# Substitutions in a minibinder against bacterial ribonuclease P protein

The starting design is a helical minibinder, modelled against the protein component of bacterial ribonuclease P. All structures and binding outcomes here come from computer prediction, and none from experiment.

Target sequence: MFLTKSDLNNNEGMSLSAHSKPDHSFSKAERLNSKVKIEELFKKGSSFSSKKFRIILLSQQFNQGRKVLISVPKKNHRTAVSRNKIKRIIREVYRKNKGIINISDQGYLMAIIYLGSSIPNFNELEVQLINLFQRLTV

Starting design: MSEEEKEYEEGLRLMMKLIVEGEPLSEEEEEKLKKYVKKNGFYDFFKANRDAFFPDFMARLFADQ

A model of the two together, with the target as the first chain:
């Protein structure tokens, strides 16, 4: 949910709020693309693993926000098309479920690394990522 | 740019290539990344994450221990 605040979004009240769920898309502002911050994440971050995912996580200051990168290693997915498809699925799962990640009152840097050898469907990947998100600590 | 700055930037590029892009590294690239990893404090990260990225590279990295 995405409810905003207890009033982020509304409806529903509801009825539930939201088929017109605000587009909290995985914006460019939320993408981790700073080399310095990526280095800091890998140097100081904590690792959390499941069968198909590795998450590396580092808390950061509130005004720095939440920044996420998604990695699909070429080792198991040799075409750019398949890697981009997997990244898109992971982005959608993250957008839907990022509210579960309650590890800091400030912000974080995160890498989500897909370790699976197949192209997952959305539901399978969502279950796996939710389980991992619930285990995140800093 | 100083030689040390060039090594730092190349090591960072190689770390991004390996971890973010998921690309394999050549032996020359692994040696450069190995220097970067040891010099810049990434040894513990790569040790903890060796199974995710490159068994062969990680074996070579830890053989220098």
């Amino acid at each position: 949910m995405f409810l905003t605040k207890s009033d982020l979004n509304n409806n529903e009240g509801m009825s539930l709020s939201a088929h017109s769920k605000p587009d909290h898309s995985f914006s460019k502002a939320e993408r981790l693309n700073s080399k310095v911050k990526i280095e800091e994440l890998f140097k100081k971050g904590s690792s959390f693993s499941s069968k198909k995912f590795r998450i590396i996580l580092l808390s950061q200051q509130f005004n720095q926000g939440r920044k996420v990168l998604i990695s699909v290693p070429k080792k198991n997915h040799r075409t750019a098309v398949s890697r981009n498809k997997i990244k898109r699925i992971i982005r959608e799962v993250y957008r839907k479920n990022k509210g579960i990640i309650n590890i800091s009152d400030q912000g974080y840097l995160m890498a989500i690394i897909y370790l699976g050898s197949s192209i997952p469907n959305f539901n399978e990947l969502e279950v796996q990522l939710i389980n991992l998100f619930q285990r995140l600590t800093v | 740019m100083s030689e040390e700055e060039k090594e730092y930037e190349e090591g960072l590029r190689l770390m991004m290539k390996l971890i973010v892009e998921g690309e394999p590294l050549s032996e020359e690239e692994e040696e450069k990344l190995k220097k970067y990893v040891k010099k810049n404090g990434f040894y513990d990260f790569f040790k903890a994450n060796r199974d995710a990225f490159f068994p062969d590279f990680m074996a070579r990295l830890f053989a220098d221990q």

The binder's first helix lies along target Lys35, Ile38, Glu39 and Phe42 and reaches target Leu69 and Ser71. The following loop meets target Lys74, the second helix touches target Glu39 and Lys43, and the third runs from target Phe42 to Ser47, Arg54 and Ile56.

Residues belong to the binder unless assigned to the target. Each mutant is made from, and compared with, the current lead, initially the starting design.

## Asn40 to Glu

What does Asn40 to Glu do to recognition of the target? Predicted recognition looks essentially the same. A backbone hydrogen bond with target Lys43 gives way to a salt bridge, but the new carboxylate also sits near target Glu39. Attraction and repulsion may cancel, and Asn40 stays.

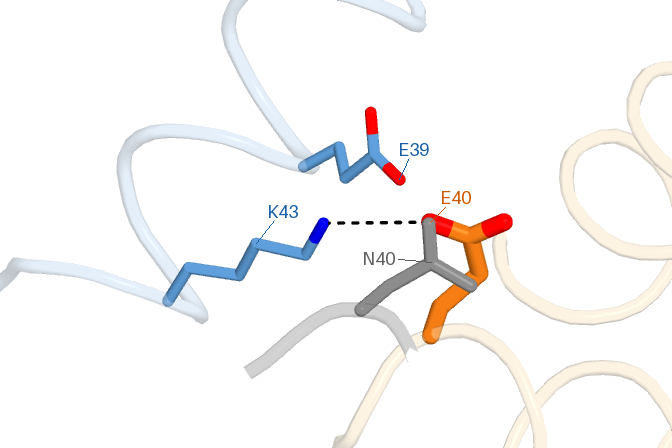
Asn40 to Glu beside target Glu39 and Lys43, with the old side chain gray, the new one orange and target residues blue. In every panel, a dashed line is a polar contact in that particular model; the text goes by what most predictions agree on, which may be fewer bonds.

## Tyr8 to Asp

How does Tyr8 to Asp change affinity? It is predicted to leave it unchanged. Tyrosine rests against target Glu39 and hydrogen-bonds to it, while aspartate makes no lasting contact. The tyrosine appears dispensable, though the lead keeps it.

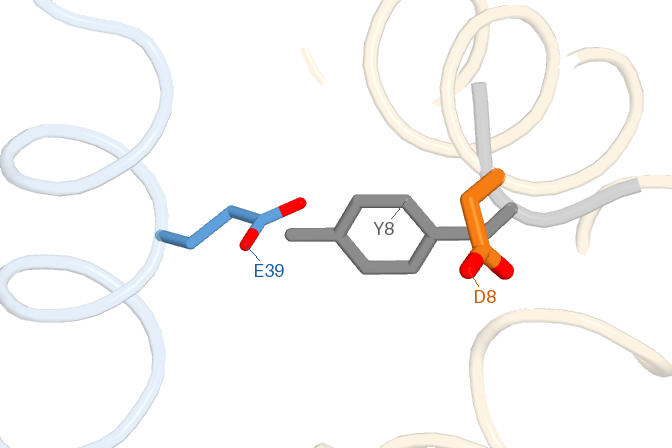
Tyr8 to Asp beside target Glu39.

## Leu12 to Asp, Ile19 to Met, Asn49 to Glu

For binding, is this triple mutant an upgrade or a downgrade? A predicted downgrade, with no reliable placement on the target. In the lead, Leu12 lies against target Lys35 and Glu39, Ile19 covers target Phe42, and Asn49 hydrogen-bonds to target Ser47 and Arg54. An acid at 12 could repel target Glu39, but any of the substitutions might be responsible.

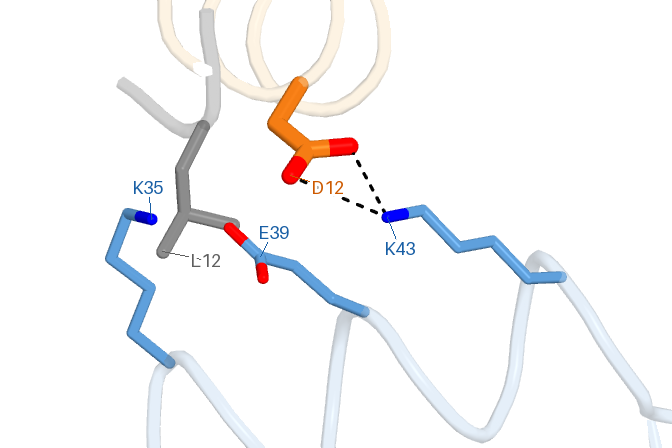
Leu12 to Asp with target Lys35, Glu39 and Lys43.

## Phe42 to Lys

How would binding shift if the binder took on Phe42 to Lys? It is expected to weaken. The binder's ring sits against target Glu39, Phe42 and Lys43, and the mutant's position is uncertain. Lysine probably suits this spot poorly, bringing charge to a hydrophobic contact beside another lysine.

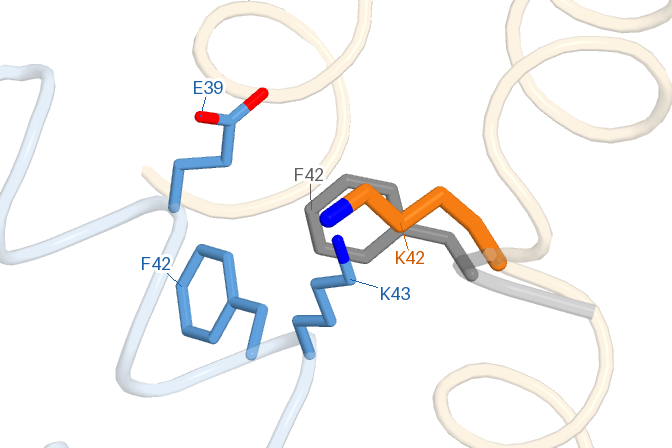
Phe42 to Lys, laid onto the earlier pose, with target Glu39, Phe42 and Lys43.

## Lys6 to Arg, Tyr8 to Arg, Val20 to Leu

Would this mutant beat the current lead at binding? Yes, by prediction, and it becomes the lead. Arg8 replaces tyrosine's hydrogen bond to target Glu39 with a salt bridge. Leu20 keeps valine's contact with target Leu69, though not those with target Phe42 and Ser71. Position 6 has no lasting contact either way. Charge pairing plausibly helps, but no substitution is isolated.

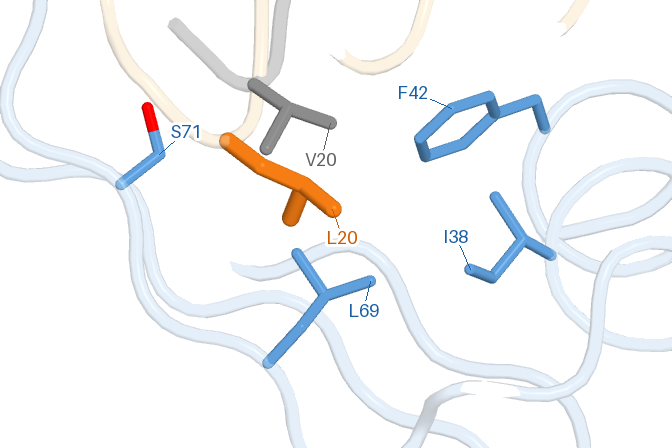
Val20 to Leu with target Ile38, Phe42, Leu69 and Ser71.

## Tyr36 to Leu, Phe42 to Ile, Phe54 to Trp

How do these substitutions affect recognition? Predicted recognition suffers badly, and the model cannot settle on a complex. Leucine lacks the hydroxyl that Tyr36 offers target Glu39, and branched isoleucine may fit poorly against target Phe42 and Lys43. Phe54 only grazes target Lys74 and Lys75 in the lead. The causes cannot be separated.

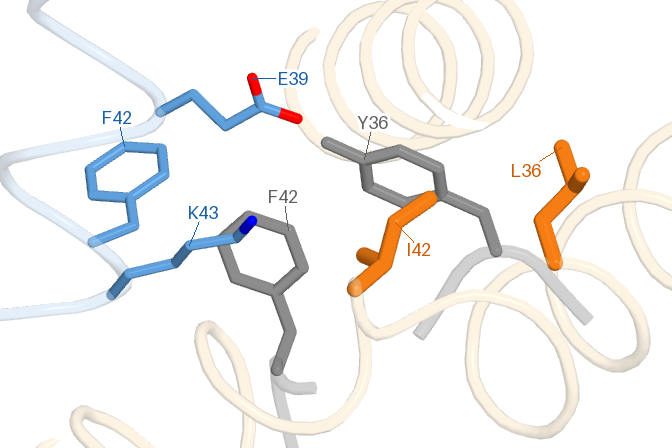
Phe42 to Ile and Tyr36 to Leu, laid onto the earlier pose, with target Glu39, Phe42 and Lys43.

## Arg8 to Lys

What happens to affinity with Arg8 to Lys? The prediction leaves it about unchanged. Lysine preserves the salt bridge to target Glu39, so either positive side chain seems to serve. Glu9 also pairs with target Lys35, and Leu20 reaches target Ile113, without evident benefit. Arg8 stays.

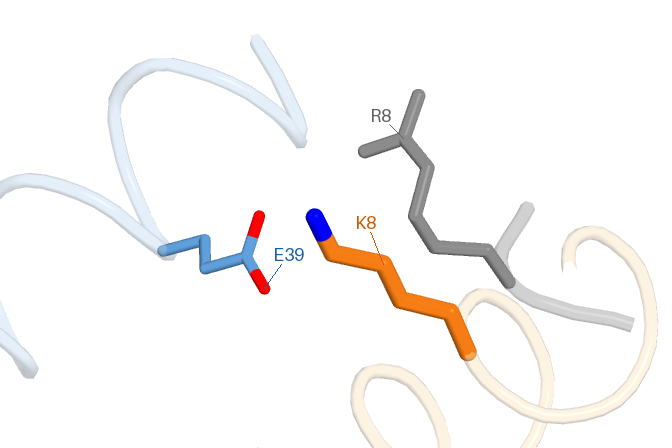
Arg8 to Lys beside target Glu39.

## Phe53 to Leu

Is Phe53 to Leu an upgrade or a downgrade for binding? Neither; the model shows a sideways move. In the current lead this loop residue only brushes target Lys75, so leucine's lack of contact probably costs little. Phe53 remains.

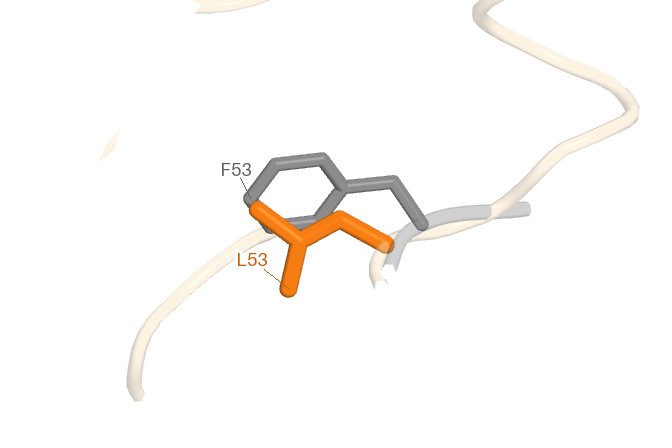
Phe53 to Leu, with the old binder laid onto the new pose and no target residue close enough to draw.

## Leu12 to Phe, Ala48 to Phe, Asp51 to Glu

How would binding shift with these substitutions? It is not expected to shift. Phe12 adds target Ile38 to leucine's contacts, while position 48 still only skims target Arg54. Glu51 loses Asp51's backbone hydrogen bond with target Lys75, and Arg8 nears the like-charged target Lys43. Gains and losses may balance, and the lead stands.

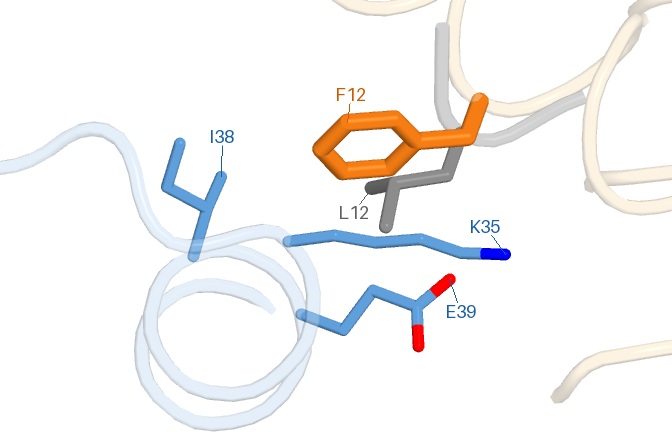
Leu12 to Phe with target Lys35, Ile38 and Glu39.

## Met15 to Arg, Pro24 to Lys, Phe45 to Ala

If built, would this mutant outbind the current lead? It is predicted to fall far short, with no dependable docking. Met15 and Phe45 both cover target Phe42, and Phe45 also meets target Ile56. Adding charge and removing a ring probably spoil this hydrophobic cluster, although Lys24, replacing a proline at the edge of target Lys74, could contribute.

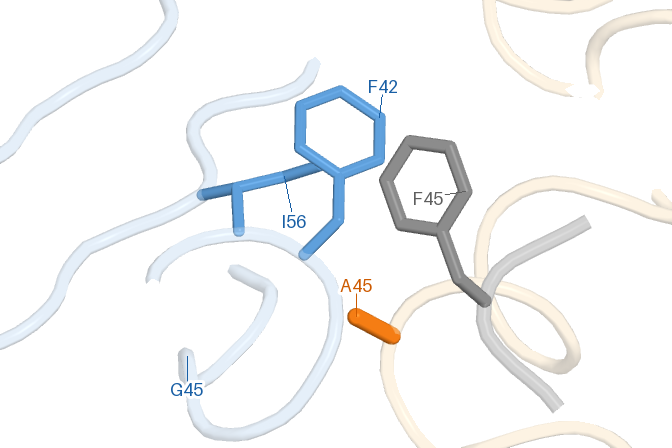
Phe45 to Ala with target Phe42, Gly45 and Ile56.

## Arg8 to Tyr, Leu20 to Val, Arg60 to Lys

What do these substitutions do to recognition? Predicted recognition suffers, and the binding position becomes unclear. The reversions remove the charge paired with target Glu39 and shorten the side chain against target Leu69. Arg60 has no lasting target contact, which suggests that Arg8, Leu20 or both are useful.

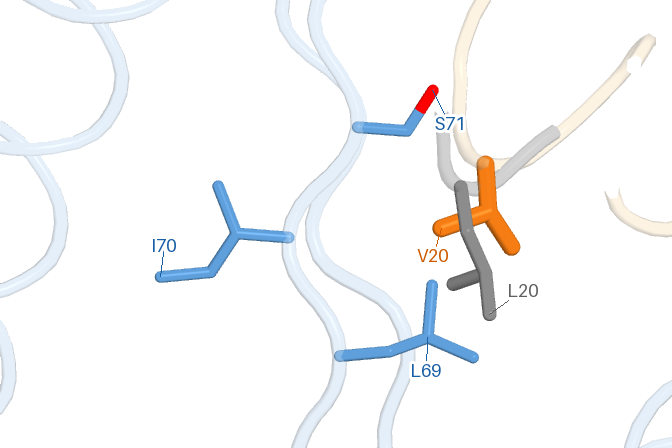
Leu20 to Val with target Leu69, Ile70 and Ser71.

## Ala52 to Leu

How does Ala52 to Leu change affinity? It raises predicted affinity greatly, making this mutant the lead. Alanine hardly reaches target Arg54, Pro73 and Leu115, whereas leucine nestles against target Leu115 and Arg54, whose side chain has a long nonpolar stem. The binder also shifts, so the gain may reflect both a filled gap and better seating.

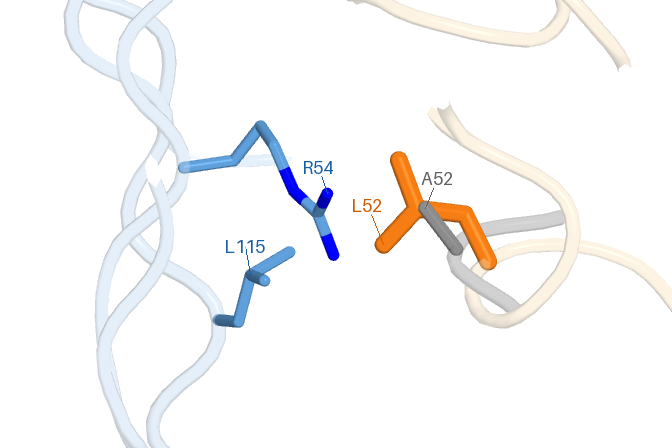
Ala52 to Leu, with the old binder laid onto the new pose, beside target Arg54 and Leu115.

## Asp51 to Pro

For binding, is Asp51 to Pro an upgrade or a downgrade? A computed downgrade. In the new lead, Asp51 forms a salt bridge with target Arg54. Proline cannot, and Asn49's hydrogen bond to that arginine disappears too. The aspartate may hold the arginine in place.

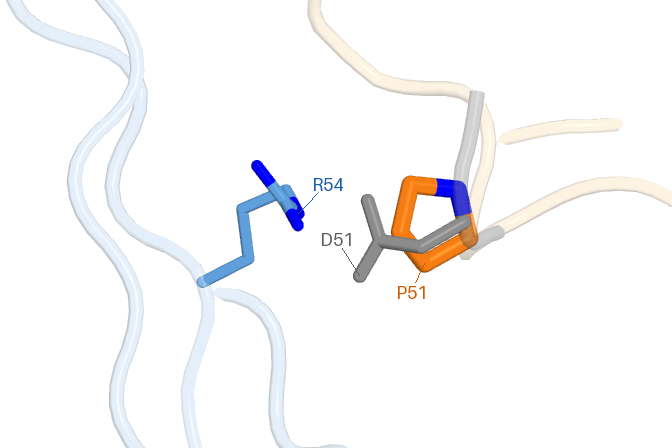
Asp51 to Pro beside target Arg54.

## Asp51 to Glu

How would binding respond to Asp51 to Glu? It is expected to weaken sharply. The salt bridge to target Arg54 survives, but Leu52 leaves target Leu115. The longer acid may keep its partner at the expense of neighbouring packing. Glu51 was tolerated earlier, but with other substitutions and before Leu52 arrived.

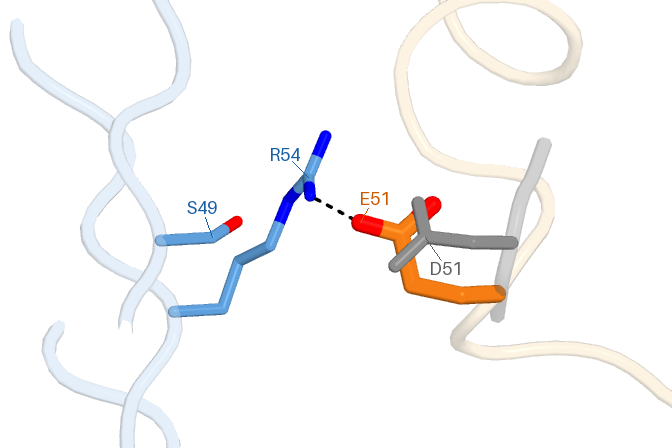
Asp51 to Glu with target Ser49 and Arg54.

## Met16 to Ile, Phe42 to Leu, Ala48 to Lys

Would this mutant bind better than the current lead? The model says yes, and it takes over. Ile16 keeps methionine's contact with target Ile38 and adds target Lys35. Leu42 holds target Phe42 and Lys43 but leaves target Glu39. Lys48 hydrogen-bonds to the backbone of target Gly45, which alanine's side chain cannot do. Leu12 also gains target Phe42, while Asn40 loses its bond to target Lys43. The credit belongs to the combination.

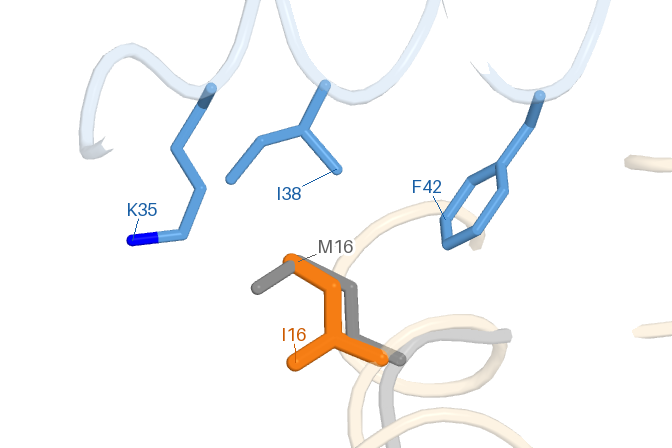
Met16 to Ile with target Lys35, Ile38 and Phe42.

## Leu20 to His, Tyr36 to Leu, Asn49 to Ile

How does recognition fare with these substitutions? In the prediction it suffers greatly, and the binder sits differently. Leu20 touches target Phe42, Leu69, Ser71 and Ile113; histidine keeps only target Leu69 of these, turning toward target Ile38 and Lys87. Leu36 loses the hydrogen bond to target Glu39, and Ile49 trades bonds to target Ser47 and Arg54 for contact with target Phe42. Several anchors seem to fail together.

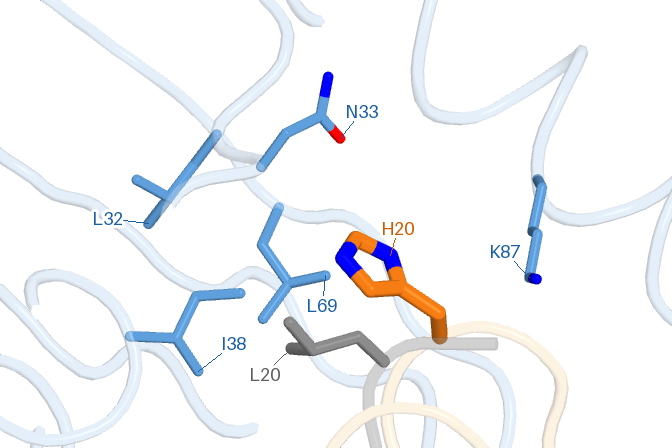
Leu20 to His, with the old binder laid onto the new pose, among target Leu32, Asn33, Ile38, Leu69 and Lys87.

## Leu20 to Arg, Gly22 to Thr, Glu23 to Ala

How does this set change affinity? It lowers predicted affinity steeply. Arg20 abandons leucine's hydrophobic patch for the backbone of target Leu32. Thr22 leans on target Lys74, which glycine only grazed, but Ala23 loses the salt bridge there. As the binder shifts, Glu21's backbone bond to target Lys74 and Phe45's contact with target Ile56 also go. New contacts elsewhere apparently cannot compensate.

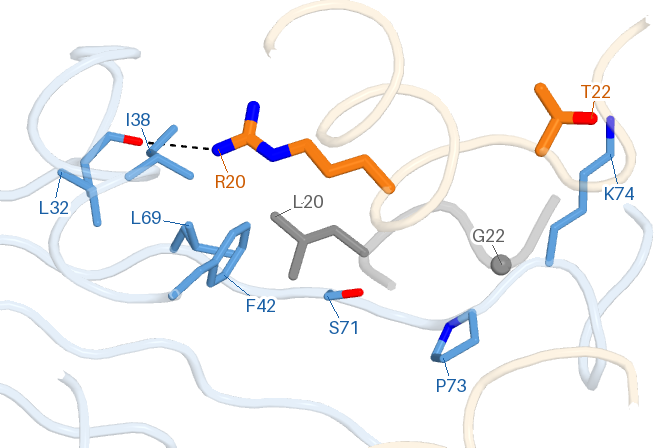
Leu20 to Arg and Gly22 to Thr with target Leu32, Ile38, Phe42, Leu69, Ser71, Pro73 and Lys74.

## Asn40 to Met, Leu42 to Pro, Lys48 to Arg

Is this mutant an upgrade or a downgrade for binding? A large predicted downgrade. Met40 restores a backbone hydrogen bond with target Lys43, and Pro42 and Arg48 keep their predecessors' partners. Yet Leu12 loses target Phe42 and Leu52 loses target Leu115. Proline may distort the third helix, though this is not isolated.

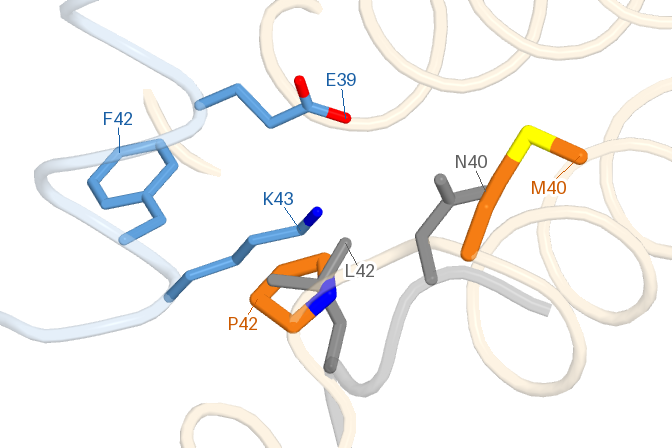
Leu42 to Pro and Asn40 to Met with target Glu39, Phe42 and Lys43.

## What the target wants from a binder

The best design carries Arg6, Arg8, Ile16, Leu20, Leu42, Lys48 and Leu52. It is predicted to bind far better than the start, with a confidently modelled interface.

Final design: MSEEEREREEGLRLMIKLILEGEPLSEEEEEKLKKYVKKNGLYDFFKKNRDLFFPDFMARLFADQ

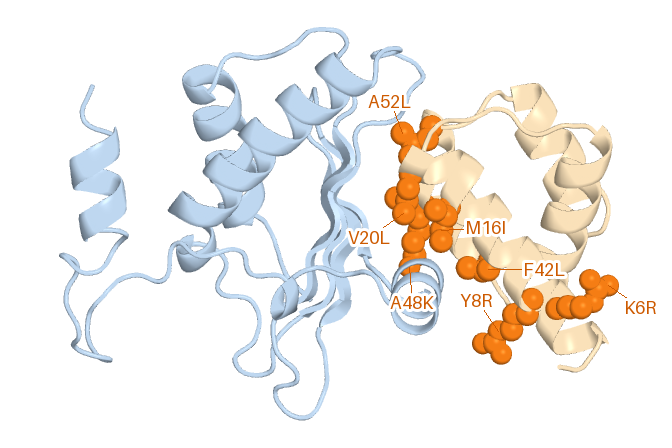
The final complex, with the target pale blue, the binder pale orange and side chains that differ from the start as orange spheres.

The predictions favor hydrophobic side chains at 12, 15, 16, 19, 20, 42 and 45, covering target Phe42 and nearby Ile38, Ile56, Leu69 and Ile113. The clearest single gain is leucine at 52, against target Arg54 and Leu115, accompanied by aspartate specifically at 51.

Around this core, they favor arginine or lysine at 8 and tyrosine at 36 for target Glu39, glutamate at 23 for target Lys74, lysine at 48 for target Gly45, and asparagine at 49 for target Ser47 and Arg54. Much of this evidence comes from combined substitutions.

They disfavor charged or polar residues in the hydrophobic core, removing the ring at 45, proline in the third helix, and lengthening Asp51 once Leu52 is present.